Target, a Bacillus aspartyl-phosphate phosphatase of the Spo0E family: MLMAKLNDLIENKKLKLVELVKKHGFSHTKVLHLSQEIDKLINKYMIIKKEPYNSRVQSEQIHKINKENNLII

Starting antibody Fv: VH: EVHLLESGGNLVQPGGSLRLSCAASGFIIDLAGMSWVRQAPGKGLEWVSGVHSLNDGTDYADAVKGRFTITRDNSKNTLYLQMNSLRAEDTAIYYCAKSEILGSFDGFDSWGQGTLVTVSS VL: DIQMTQSPSSLSASVGDRVTITCQASQDIKDDLAWYQQKPGKAPELRIYDADTLHTGVPSRFSGSGSGTDFTFTISSLQPEDIATYYCQQDYNAPWTFGPGTKVDIK

The site is largely helical and rich in lysines, including K13, K16, K23, K30 and K40. Among them lie H24, H28, H33, the acids E19 and E37, and L41, with a loop at N70 to I73.

Target residues have no prefix. Binder residues carry H: (heavy) or L: (light) and are numbered sequentially along each chain. All structures and outcomes here come from computation, not experiment. Each trial modifies the best design so far, called the reference.

## Trial 1: CDR-H3

What do H:S104Y and H:F105D do together?

Result: The ranking hardly moves, and the starting design remains the reference. H:F105 only grazes K16, whereas the aspartate forms a salt bridge with K30. The tyrosine, like the serine before it, makes little contact. Elsewhere H:I28 meets N70, but these additions bring no clear predicted benefit.

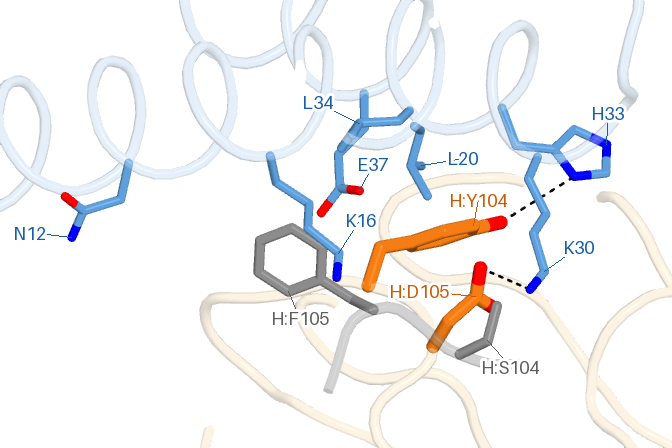
H:F105D and H:S104Y near K16 and K30, with old side chains gray, new ones orange and target residues blue. The close-ups each come from a single predicted structure, whose polar contacts are dashed; the discussion ignores those that don't recur across predictions.

## Trial 2: CDR-H2 and CDR-L1

How does the design respond to H:L54K with L:D32G?

Result: It ranks lower, with no reliable pose. In the reference, H:L54 rests against E37, K40 and L41, while L:D32 hydrogen-bonds to H24 and pairs with K30. Glycine cannot supply those side-chain bonds, and lysine might be repelled by K40, so either substitution could be responsible.

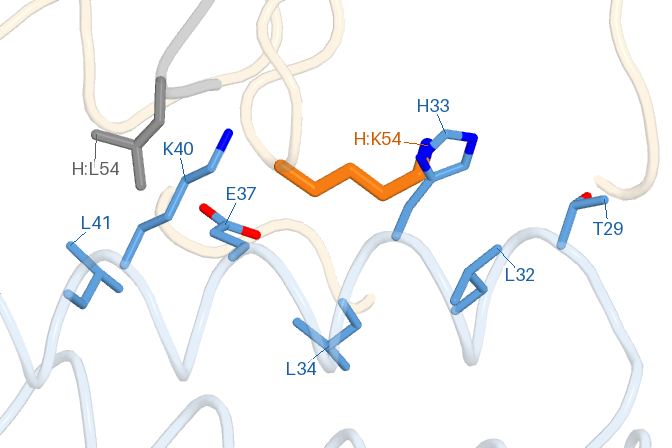
H:L54K overlaid on the reference pose, near E37, K40 and L41.

## Trial 3: CDR-H2

What happens when H:S53I replaces a small polar side chain with a hydrophobic one?

Result: The prediction is about level, so the reference stays. A hydrogen bond to E37 gives way to packing against E37 and L41. The pose shifts, bringing H:L31 onto L6 but costing H24 its contacts with L:D32 and L:Y92. Gains and losses may cancel.

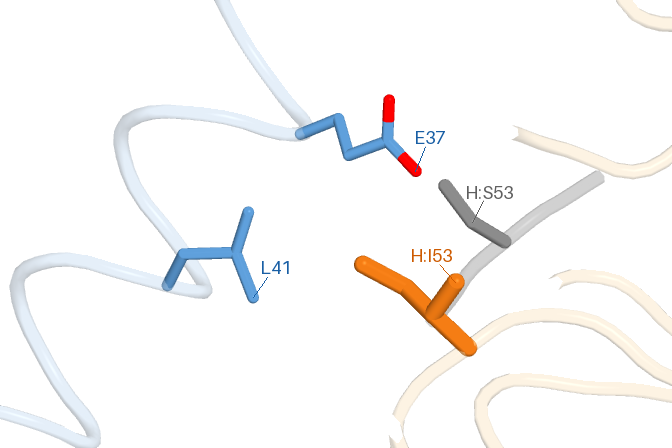
H:S53I beside E37 and L41.

## Trial 4: CDR-H2 and CDR-H3

Where does H:S53R with H:S104G leave the design?

Result: It comes out behind in the prediction and cannot be placed with confidence. The original serines bond to E37 and brush K30, respectively. Arginine could complement E37 in charge but may be too long here, and glycine may loosen CDR-H3.

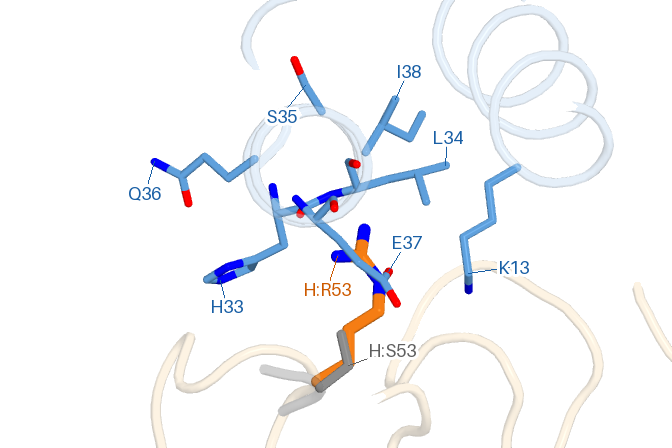
H:S53R overlaid on the reference pose, near H33, Q36 and E37.

## Trial 5: CDR-L1's neighbours

What follows from L:D50E in CDR-L2 and L:Y92R in CDR-L3?

Result: The modelled interaction gets weaker, and the new contacts are uncertain. L:D50 originally bridges K16 and K23 close to E19, so a longer acid may fit those charges less well. Arginine replaces a ring lying against H24 and H28, and brings positive charge toward a lysine-rich surface.

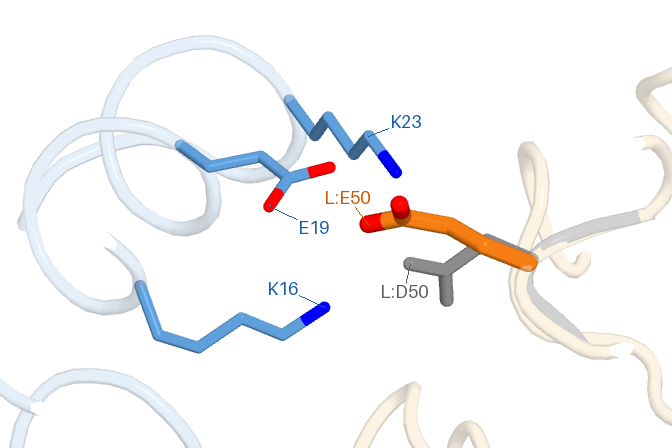
L:D50E overlaid on the reference pose, with K16, E19 and K23.

## Trial 6: CDR-H3

What does H:F105R do alone?

Result: The variant ranks lower and yields no dependable pose. The phenylalanine only skims K16, so lost target contact seems an unlikely cause. Aspartate was tolerated here in trial 1, which suggests that nearby K16 and K30 repel the arginine.

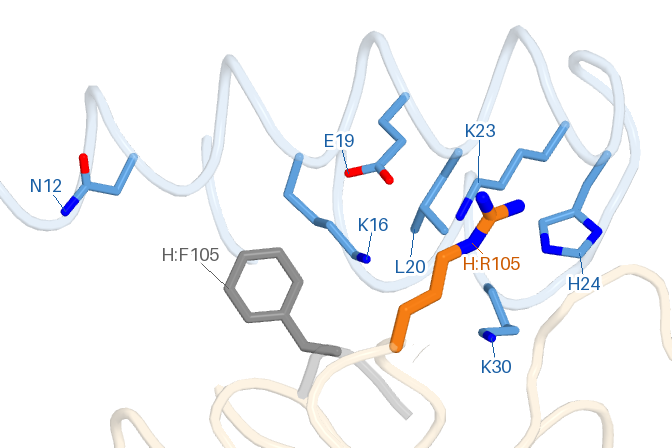
H:F105R overlaid on the reference pose, near K16, K23 and K30.

## Trial 7: CDR-H2 and CDR-L1

How do H:S53T and L:D32S fare?

Result: They come out behind in the prediction, with the pose unresolved. Threonine keeps a hydroxyl that could bond to E37, but serine lacks the charge that pairs L:D32 with K30. As in trial 2, losing that acid is a plausible cause, though neither trial isolates it.

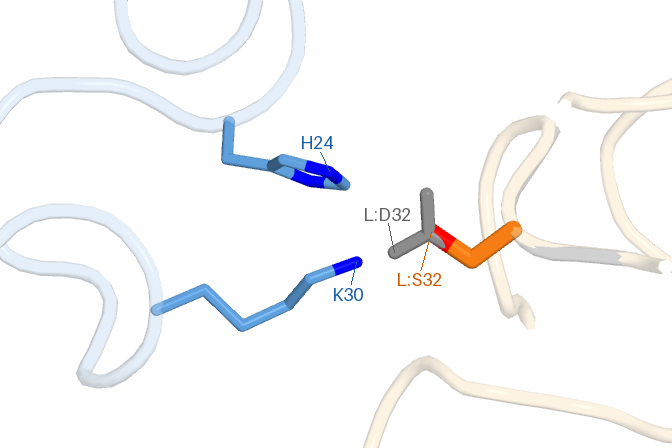
L:D32S overlaid on the reference pose, with H24 and K30.

## Trial 8: CDR-H2

What comes of enlarging a ring with H:H52W?

Result: The modelled interaction gets much stronger, and this design becomes the reference. Histidine contacts only H33, while tryptophan spreads across T29, K30 and H33, probably because its broad ring covers this helical surface better. The pose shifts too: H:N55 bonds to H33, and H:L102 meets N12 and forms a backbone hydrogen bond to K13. The gain comes despite K40 losing its packing with H:L54 and its salt bridge with H:D56.

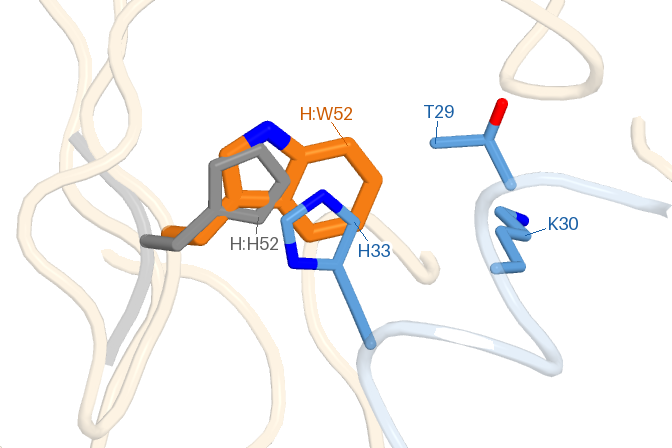
H:H52W with T29, K30 and H33, the old binder overlaid on the new pose.

## Trial 9: CDR-H1 and CDR-H3

What is the effect of H:F27S with H:D106Y?

Result: The pair ranks lower. Serine gains a contact with L71, but tyrosine trades the salt bridges of H:D106 to K16 and K30 for packing against L20 and K30. H:L102 also lets go of N12 and K13, and L:N93 of H28. Charge may matter more than bulk at H:106, although the other substitution could contribute.

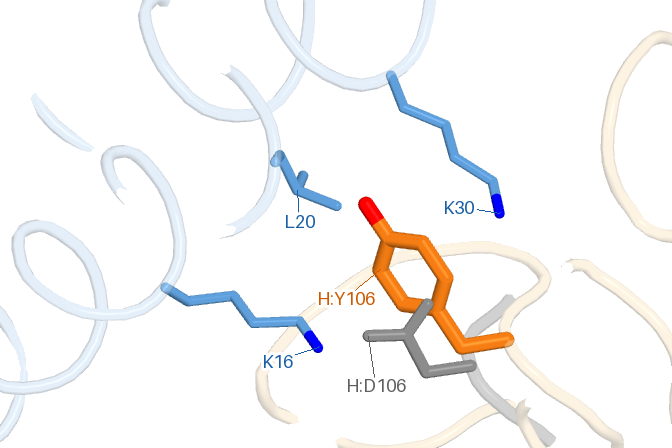
H:D106Y among K16, L20 and K30.

## Trial 10: CDR-H1 and CDR-H2

What changes with two new hydroxyls, H:I28T and H:N55S?

Result: The design comes out ahead in the prediction, and both substitutions carry forward. Isoleucine has no consistent target contact, whereas threonine sits against N69 and N70 and hydrogen-bonds to their backbone. Serine gives up the bonds of H:N55 to H33 and Q36. The threonine's hold on the loop therefore looks the likelier source of the gain, but it is not tested alone.

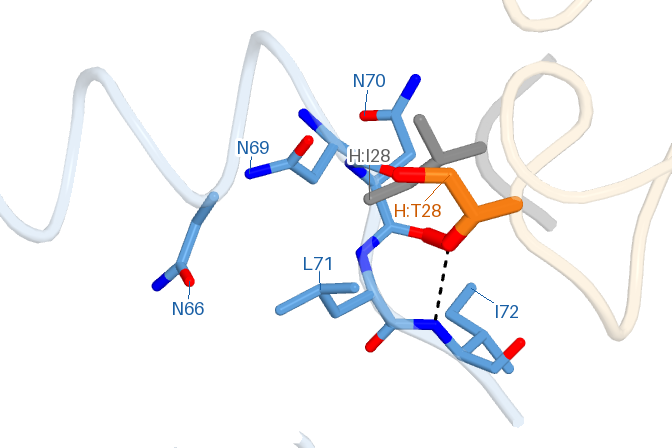
H:I28T beside N69, N70, L71 and I72.

## Trial 11: CDR-H2 and CDR-H3

How does H:S53A with H:G103Y compare with the reference?

Result: It ranks higher and takes over as the reference. Alanine gives up hydrogen bonds to H33 and E37 and simply packs against E37. Tyrosine lies on N12, where glycine only grazed K13. Nearby, H:L102 loses its packing on N12 but moves its backbone bond there from K13, H:S104 bonds to K13, and H:D106 loses its bridge to K16. CDR-H3 may be better seated, though the credit belongs to the pair.

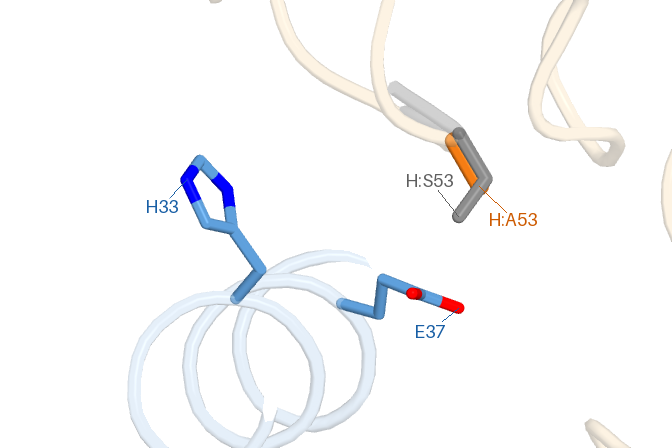
H:S53A beside H33 and E37.

## Trial 12: CDR-H1 and CDR-L3

What do H:L31S and L:N93Y bring?

Result: The modelled interaction gets much weaker. Serine loses the leucine's hydrophobic contact with L71, and tyrosine rests on H28 without the asparagine's hydrogen bond. H:W52 also loses T29, and H:L102 its bond to N12. Added salt bridges, H:D106 to K16 and L:D91 to K30, apparently cannot compensate.

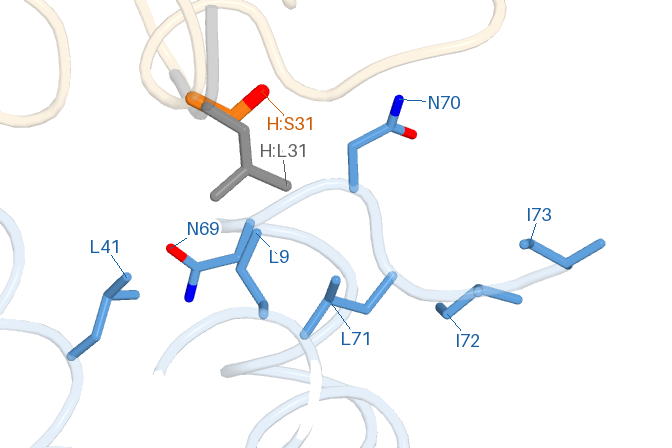
H:L31S near L9, L41 and L71.

## Trial 13: CDR-H1 and CDR-H3

What if H:T28I restores the isoleucine, alongside H:S104R?

Result: The variant falls far behind in the prediction. The hydrogen bonds from H:T28 to the backbone of N70, L71 and I72 disappear. Arginine loses the serine's bond to K13 and only skims K16, while H:L102 and H:Y103 release N12. Both hydroxyls may matter, and a positive charge probably sits poorly near these lysines.

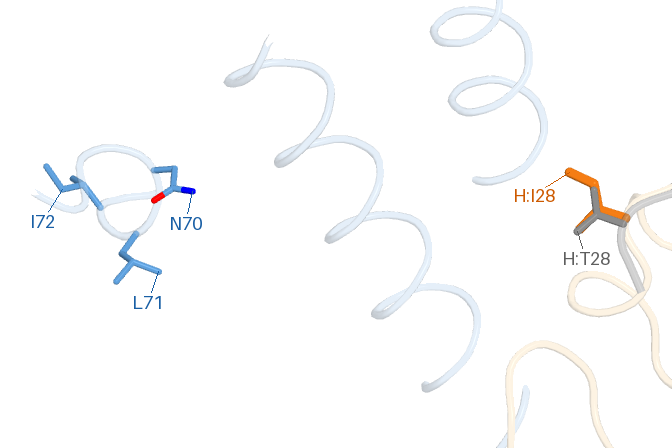
H:T28I beside N70, L71 and I72.

## Trial 14: CDR-H1 and CDR-H3

How does the design take H:F27S with H:Y103W?

Result: It ranks far lower. Tryptophan merely brushes N12 and K16 instead of packing on N12, and H:L102 loses its bond there, so a bigger ring need not make more contact. H:F27 has only a glancing contact with I72 to lose, yet neighbouring H:T28 comes away from N70. The phenylalanine may help shape CDR-H1.

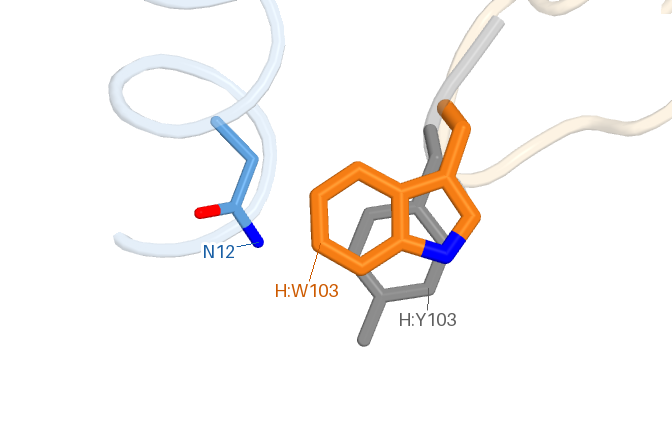
H:Y103W with N12, the old binder overlaid on the new pose.

## Trial 15: CDR-H1

Does moving a side-chain branch with H:L31I matter?

Result: The modelled interaction gets weaker. Isoleucine loses the packing against L71 and only grazes E37 and N69. H:T28 also stops packing against N70, although H:L54 regains K40. Since the two side chains are similarly hydrophobic, leucine's shape seems to be what counts.

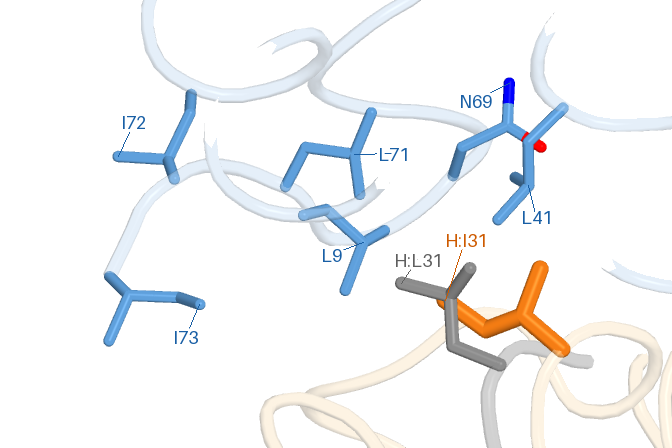
H:L31I near L41, N69 and L71.

## Trial 16: CDR-H1 and CDR-H3

What happens with H:F27P and H:I101L?

Result: The design comes out far behind in the prediction. Proline makes no lasting target contact, and leucine loses the backbone hydrogen bond of H:I101 to K13. H:T28 loses its bond to N70, and H:L102 and H:Y103 their contacts with N12. These losses at neighbouring residues suggest that both loops change shape.

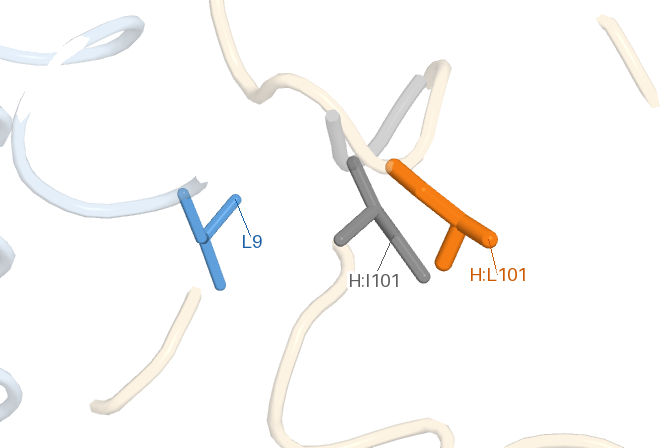
H:I101L near L9.

## The overall best

The reference from trial 11 ranks far higher than the start and has a confidently predicted interface. It carries H:I28T, H:H52W, H:S53A, H:N55S and H:G103Y, with the light chain unchanged.

Final design: VH: EVHLLESGGNLVQPGGSLRLSCAASGFTIDLAGMSWVRQAPGKGLEWVSGVWALSDGTDYADAVKGRFTITRDNSKNTLYLQMNSLRAEDTAIYYCAKSEILYSFDGFDSWGQGTLVTVSS VL: DIQMTQSPSSLSASVGDRVTITCQASQDIKDDLAWYQQKPGKAPELRIYDADTLHTGVPSRFSGSGSGTDFTFTISSLQPEDIATYYCQQDYNAPWTFGPGTKVDIK

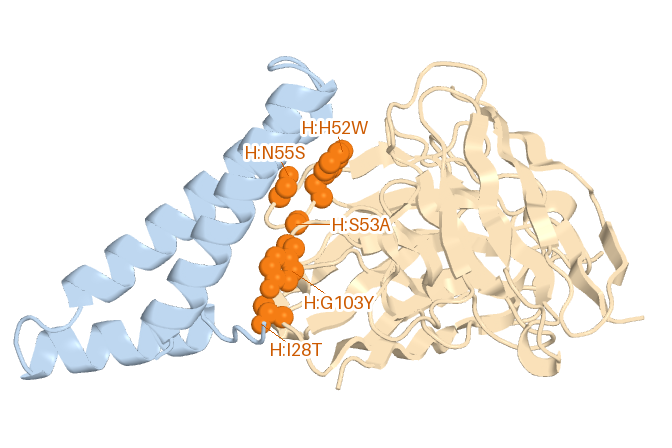
The whole final complex, with the target pale blue, the binder pale orange and side chains that differ from the start as orange spheres.

## What this target wants

The predictions most clearly favor tryptophan at H:52, covering T29, K30 and H33, the only gain traced to a single substitution. Against the target's loop, they prefer leucine to isoleucine at H:31. Paired substitutions also support threonine at H:28 to bond with the loop backbone, a small alanine at H:53 against E37, and tyrosine at H:103 against N12. Around these, the favored design keeps H:L54 on E37 and L41, and hydrogen bonds from H:I101, H:L102 and H:S104 to N12 or K13.

The predictions also favor retaining the acids that face lysines: H:D106 and L:D32 at K30, L:D31 at K23, and L:D50 at K16. L:Y92 provides a ring against H24 and H28, and L:N93 a hydrogen bond to H28. None of these is tested alone, and extra salt bridges do not ensure a higher rank.

The main thing to avoid is added positive charge: every variant introducing lysine or arginine ranks lower, though only H:F105R isolates the effect. Replacing H:F27 also accompanies a lower rank each time, always with another substitution, so a residue with little target contact may still be worth keeping.